The starting design is a 66-residue minibinder that lays its first helix across a cupin domain-containing protein from an unclassified Streptomyces, with its second helix touching a target loop. Every structure and outcome described here is a computed prediction; none has been measured.

Target sequence: MAGLVRKSFDAPEEVRRASGDMGRLDFVESESGTAVRATLEPGWQWSKHVKPYMDTDSCEVPHLGYVITGTLRIHMDDGEEQDFTPGDLLSVPPGHDAWVVGESPCVFIDWYGCTEQAKR

Starting binder: MDAEDERLLHQMQFLAEDMAWMHAEAEDNGDEDAARWLRQMLRLLERIIRAFRRYLRREREARAAQ

The two are predicted to dock like this:
Amino acid sequence: MAGLVRKSFDAPEEVRRASGDMGRLDFVESESGTAVRATLEPGWQWSKHVKPYMDTDSCEVPHLGYVITGTLRIHMDDGEEQDFTPGDLLSVPPGHDAWVVGESPCVFIDWYGCTEQAKR
Amino acid sequence: MDAEDERLLHQMQFLAEDMAWMHAEAEDNGDEDAARWLRQMLRLLERIIRAFRRYLRREREARAAQ
Repeated sequence: MAGLVRKSFDAPEEVRRASGDMGRLDFVESESGTAVRATLEPGWQWSKHVKPYMDTDSCEVPHLGYVITGTLRIHMDDGEEQDFTPGDLLSVPPGHDAWVVGESPCVFIDWYGCTEQAKR
Repeated sequence: MDAEDERLLHQMQFLAEDMAWMHAEAEDNGDEDAARWLRQMLRLLERIIRAFRRYLRREREARAAQ
């Protein structure tokens, strides 16, 4: 049984920095799953900066997240599109592209792979 | 598709995207050995994901036929 745990995204266990510092992921892990704080700069777009390293036409990762600052636009493969702004819950199914809107960075939390809690 | 199977598929997809981030990072840093290794590993993972999707589809079809 996991105990009470405190961790900070300011002291992450893993970091990814890519695309000329346009993207940064700060990882914090627990037995309940992985949480990521993404910091994405203006001009960042999944299809520009991540897709070249993938073998899929769009992002197939489902996301459950929360926007802290900035604006992220999600474009679904079926053409639906929404902007997510500070305070918004992100619930994004597979099959999308995403990019930062405006001149401010977008910072959001993403609970990668934690769509269900397997142990209860 | 049941919740356990869906969770495993999403974990594989998450790992694939994380490996893409690691690959991009390796290229930014000029780490050619890491970049080559990550490219090879991602190609293998993508084949595993496709095989897993085929397995799940067959399982779903088998359950529906009963």

On the binder's first helix, Trp21 sits among target residues including Leu25, Trp44 and Val50. Binder Phe14 rests on target Phe27 and Tyr112, while binder Ala20, His23, Ala24 and Glu27 surround target Tyr53. From the second helix, Arg50 forms a salt bridge with target Asp55.

For the F14L and R53M variant, predicted affinity declines relative to the start. Binder Leu14 keeps target Tyr112 but trades Phe27 for Val61, and Met53 gives up a faint contact with target Glu60. Lost aromatic packing is a plausible cause, though the mutations are not separated.

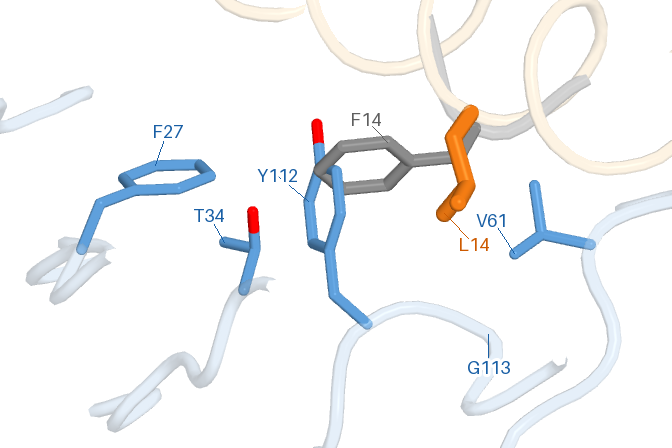
F14L near target Phe27, Val61 and Tyr112, with the old side chain gray, the new one orange and target residues blue. Throughout, dashed lines are the polar contacts of just the one model drawn; some don't hold up in repeat predictions, and the text doesn't count them.

Modelled engagement of the target by the F14A, E17D and E25Q variant wanes sharply. The binder can no longer be placed reliably, so its new contacts are unknown. The mutations remove the ring lying on target Phe27, shorten the side chain that hydrogen-bonds to target Trp46, and neutralize an acid beside target Arg17. Any could contribute.

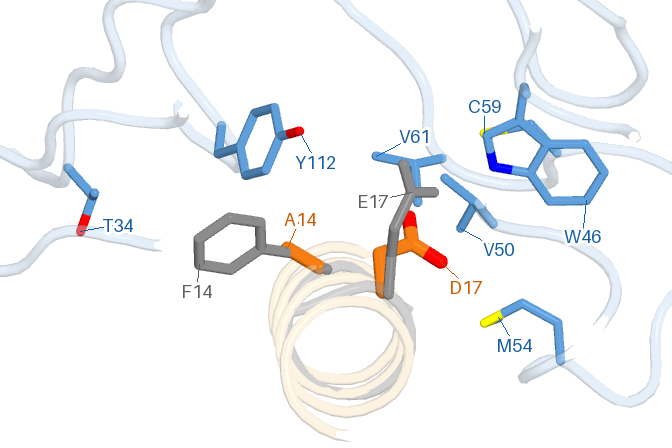
E17D and F14A laid onto the earlier design's pose, near target Trp46, Val50, Val61 and Tyr112.

The binder is changed by H10F, E17Q and D18R, and predicted binding is enhanced. Where binder His10 touched only target Pro62, Phe10 also covers Val61, Tyr112 and Gly113. Binder Gln17 preserves the hydrogen bond to target Trp46. The charge reversal at position 18 exchanges a salt bridge with target Arg16 for bridges to Glu14 and Glu29, and binder Glu25 now pairs with that arginine. Both broader nonpolar packing and the new charge pairing may help. This becomes the running best.

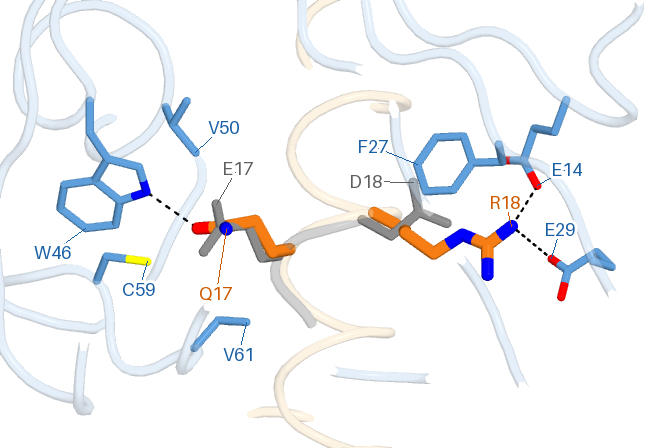
E17Q and D18R with target Glu14, Phe27, Glu29 and Trp46.

The computed affinity of the F14M, R18D and A24L variant is far lower than that of the running best, and no dependable pose emerges. Judging from the earlier structure, binder Asp18 would face acidic target Glu14 and Glu29, Met14 would offer no ring to target Phe27, and Leu24 might crowd target Tyr53.

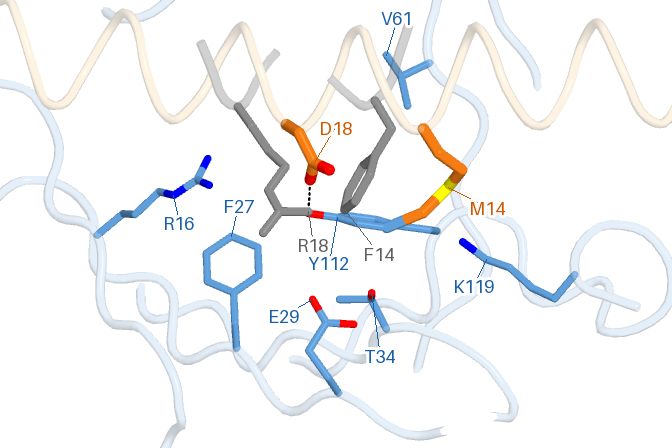
R18D and F14M with target Arg16, Phe27, Glu29 and Thr34.

With E6R and L38A, the modelled complex seems more tightly bound. Neither position held a lasting target contact before. Now binder Arg6 grazes target Gln117, while Ala38 still makes none. Nearby, binder Arg7 and Phe10 gain target Ala118, and Arg7 leaves target Glu116 and the like-charged Arg120. The benefit may therefore be indirect. Both mutations are carried forward.

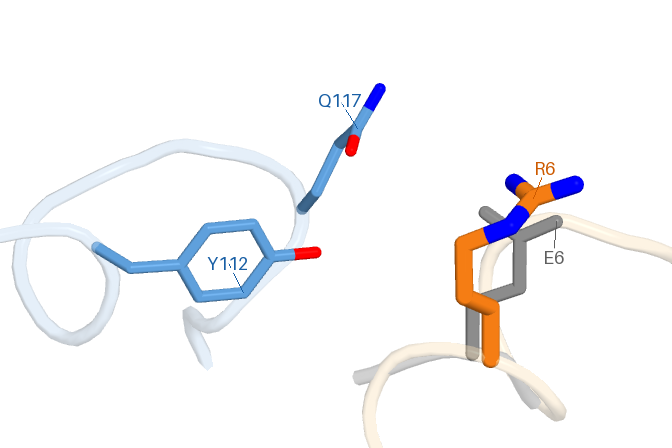
E6R with target Tyr112 and Gln117.

For the A24S variant, predicted affinity declines steeply. Binder Ser24 lies against target Tyr53 just as alanine did, while farther away binder Phe10 shifts its packing from target Tyr112 and Gly113 to Pro94. A hydroxyl may be costly to bury against the tyrosine, but the local contacts do not explain so large a loss.

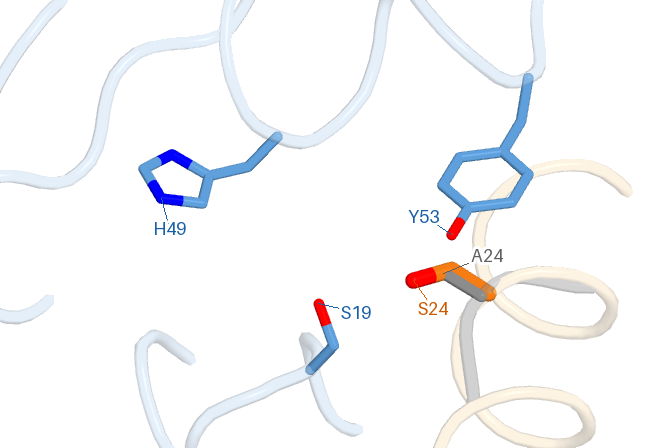
A24S with target Ser19, His49 and Tyr53.

Engagement by the D28R variant is predicted to fall markedly. Binder Asp28 touched target Ser19 and hydrogen-bonded to the Gly20 backbone; arginine instead bridges to target Asp21. Binder Phe10 also loses part of its patch. The new salt bridge apparently cannot replace a short acceptor fitted to the loop backbone.

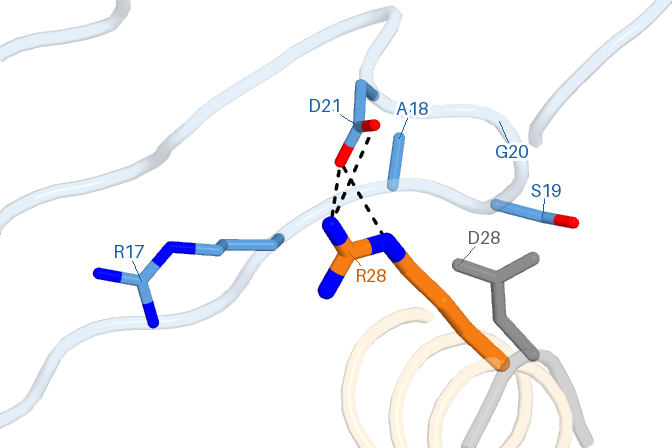
D28R with target Ser19, Gly20 and Asp21.

This step changes the binder by H23L, and what follows is stronger predicted binding. Leucine leans on target Tyr53 as histidine did, although binder Ala20 loses its contact with that tyrosine and Glu27 its hydrogen bond to it. A nonpolar side chain probably suits the ring better. H23L joins the running best.

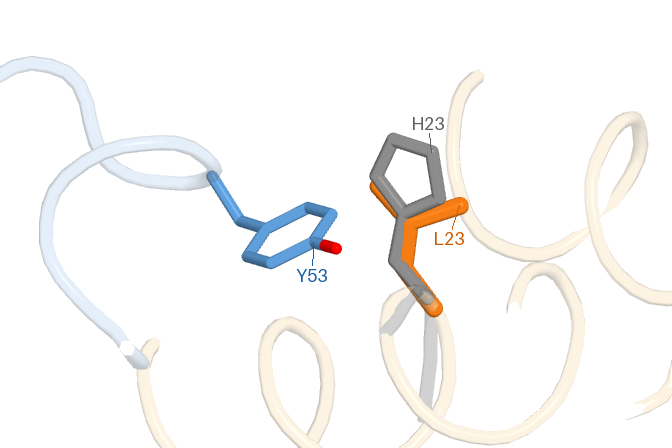
H23L with target Tyr53.

Compared with the running best, the F10D and A24G variant has lower expected affinity. Binder Asp10 retains only target Pro62 from the broad patch that phenylalanine covered, and Gly24 merely brushes target Ser19 and Tyr53. Both remove nonpolar surface, and glycine may also loosen the helix.

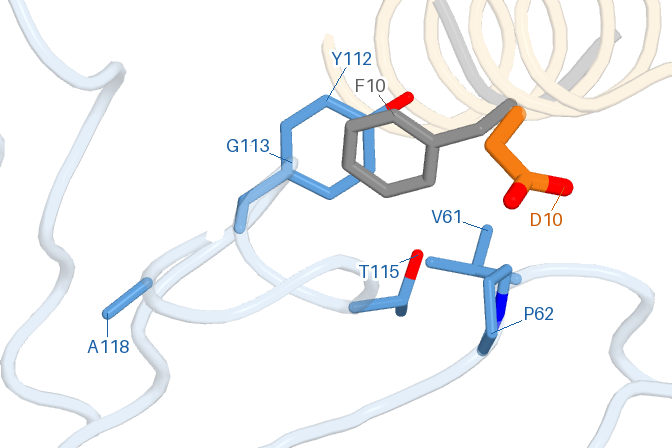
F10D with target Val61, Pro62, Tyr112 and Ala118.

With E25R, the modelled complex seems much more loosely bound. Binder Glu25 formed a salt bridge with target Arg16 and a hydrogen bond to the backbone of target Arg17. Arginine loses both and simply lies against Arg17. Adding positive charge beside this basic strand likely compounds the loss.

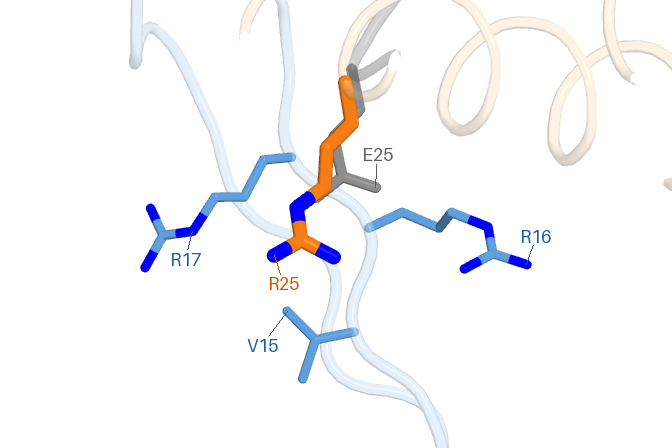
E25R with target Val15, Arg16 and Arg17.

For the Q13E variant, computed affinity declines. Either side chain contacts target Glu60, but glutamate sets one acid beside another, so repulsion is a reasonable explanation. Packing also thins around binder Phe10 and Trp21.

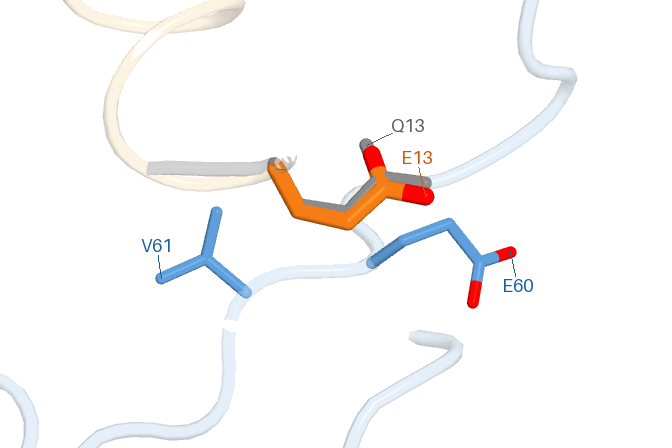
Q13E with target Glu60 and Val61.

Predicted engagement by the M22F and E25N variant weakens greatly. Binder Phe22 rests on target Arg16 as methionine did, whereas Asn25 loses both the salt bridge to it and the backbone hydrogen bond to target Arg17. The parallel with E25R points toward the short, neutral asparagine, though phenylalanine may contribute.

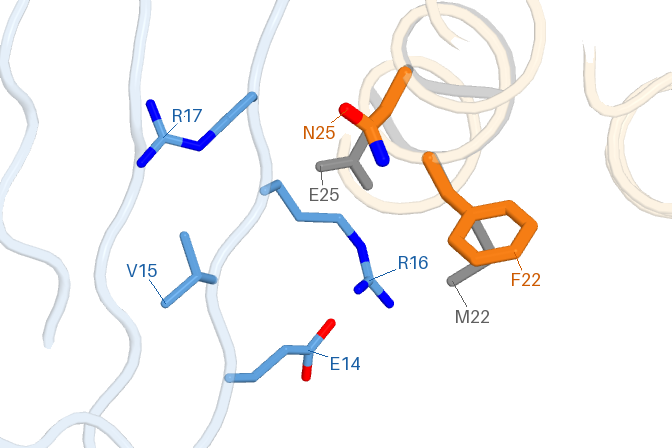
E25N and M22F with target Glu14, Arg16 and Arg17.

The binder is changed by R6E, E25L and E46K, and predicted binding is severely impaired. Binder Glu6 drops the light touch on target Gln117, and Leu25 cannot make glutamate's polar bonds to target Arg16 and Arg17. Binder Lys46 removes a like-charge pairing with target Asp55 and hydrogen-bonds to the target Tyr53 backbone, but any benefit is outweighed.

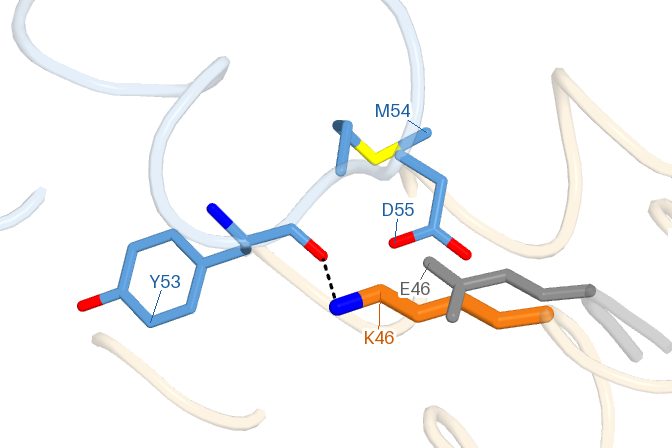
E46K with target Tyr53, Met54 and Asp55.

The R7N variant's predicted affinity is about the same as that of the running best. Binder Arg7 lay along target Gln117 and Ala118, while asparagine only skims Gln117 and Arg120, suggesting that this peripheral packing matters little. The running best keeps arginine.

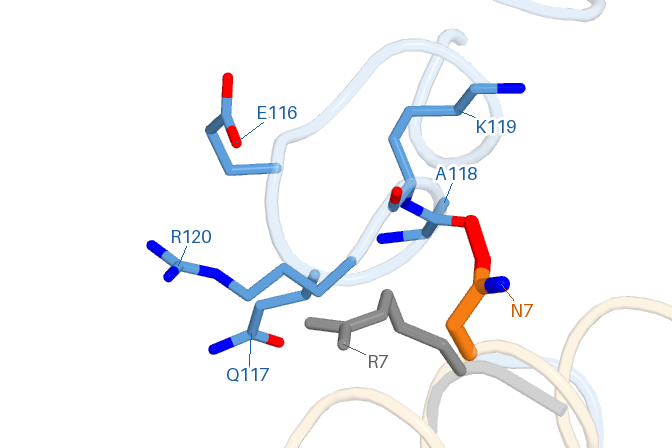
R7N with target Gln117, Ala118 and Arg120.

With F10N, Q11R and A24G, the computed complex seems more loosely bound. Binder Asn10 holds only target Pro62, Arg11 loses glutamine's contacts with target Arg120 and the Ala118 backbone, and Gly24 scarcely reaches target Tyr53. As in the F10D step, a polar residue at position 10 comes together with glycine at 24, so their effects remain entangled.

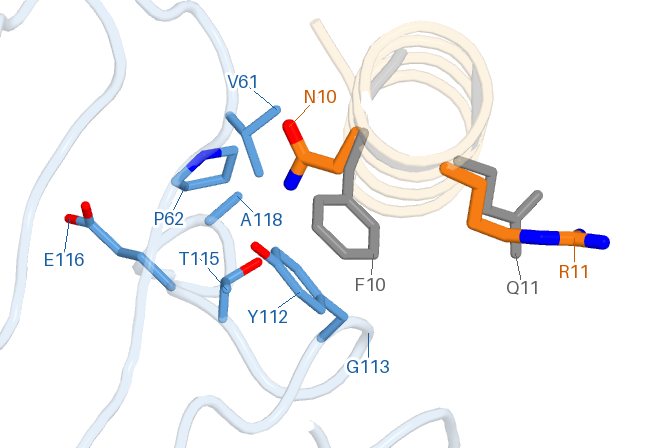
F10N and Q11R with target Pro62, Tyr112 and Ala118.

For the M22E and E46M variant, predicted affinity holds roughly steady. Binder Glu22 stays on target Arg16 but sits close to acidic Glu14. Binder Met46 lies against target Met54 and Asp55, shedding both a like-charge pairing and a backbone hydrogen bond with the latter. Gains and losses may cancel, and neither mutation is kept.

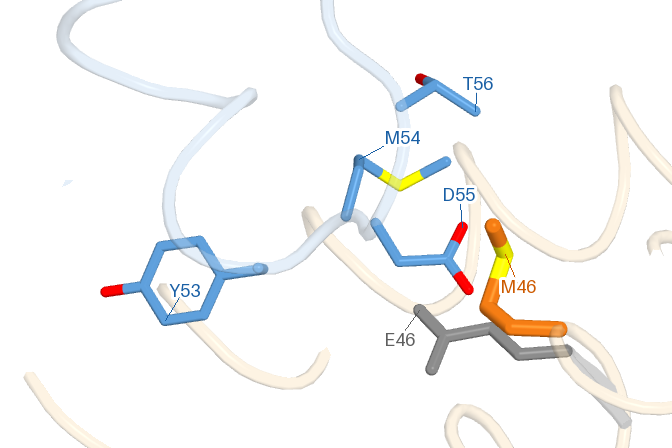
E46M with target Tyr53, Met54 and Asp55.

Modelled engagement by the E25L and R50D variant drops sharply, leaving the binder's placement uncertain. Binder Leu25 cannot pair with target Arg16, and Asp50 puts an acid where arginine bridged to target Asp55. Losing charge pairs on both helices could account for the result.

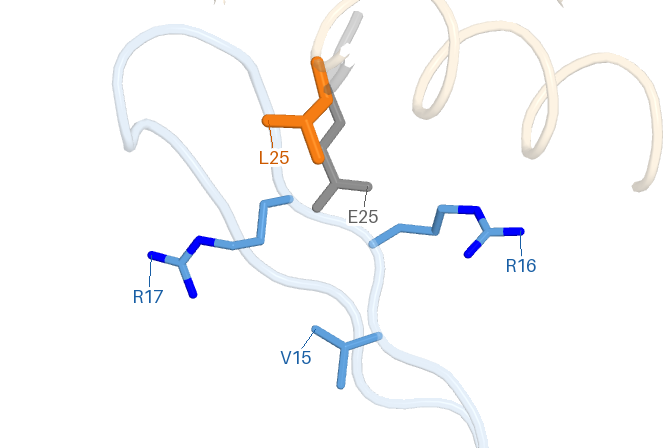
E25L with target Val15, Arg16 and Arg17.

The overall best design carries E6R, H10F, E17Q, D18R, H23L and L38A, and is predicted to bind far better than the start.

Final binder: MDAEDRRLLFQMQFLAQRMAWMLAEAEDNGDEDAARWARQMLRLLERIIRAFRRYLRREREARAAQ

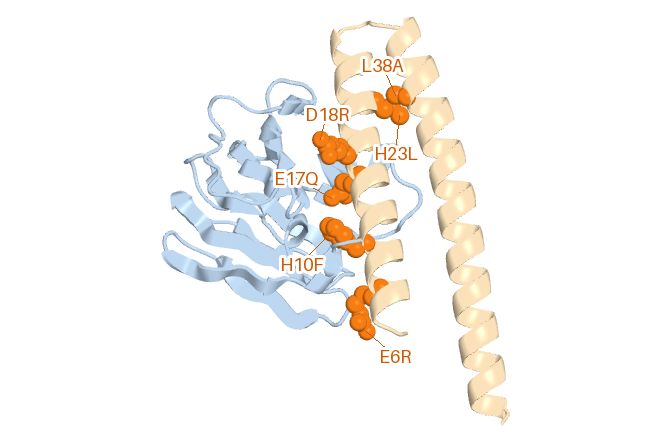
The whole final complex, with the target pale blue, the binder pale orange and side chains that differ from the start as orange spheres.

The predictions favor a binder whose first helix combines aromatic packing with well-placed polar groups. Binder Phe10 covers the target's Val61, Pro62 and Tyr112 patch, and Phe14 meets target Phe27, though both were varied only alongside other mutations. Binder Trp21 is extensively packed but was never varied. Beside target Tyr53, single mutations favor nonpolar residues: leucine over histidine at binder position 23 and alanine over serine at 24.

Among the binder's polar residues, the clearest preferences are Glu25 for target Arg16 and Arg17, Asp28 for the target Gly20 backbone, and neutral Gln13 beside target Glu60. Binder Gln17 at target Trp46, Arg18 at target Glu14 and Glu29, and Arg50 at target Asp55 also fit, without being tested alone. Binder positions 7, 22 and 46 appear more tolerant. The predictions argue against shrinking the aromatic residues, replacing Ala24, giving up the acids at 25 and 28, or placing acids at 13, 18 or 50.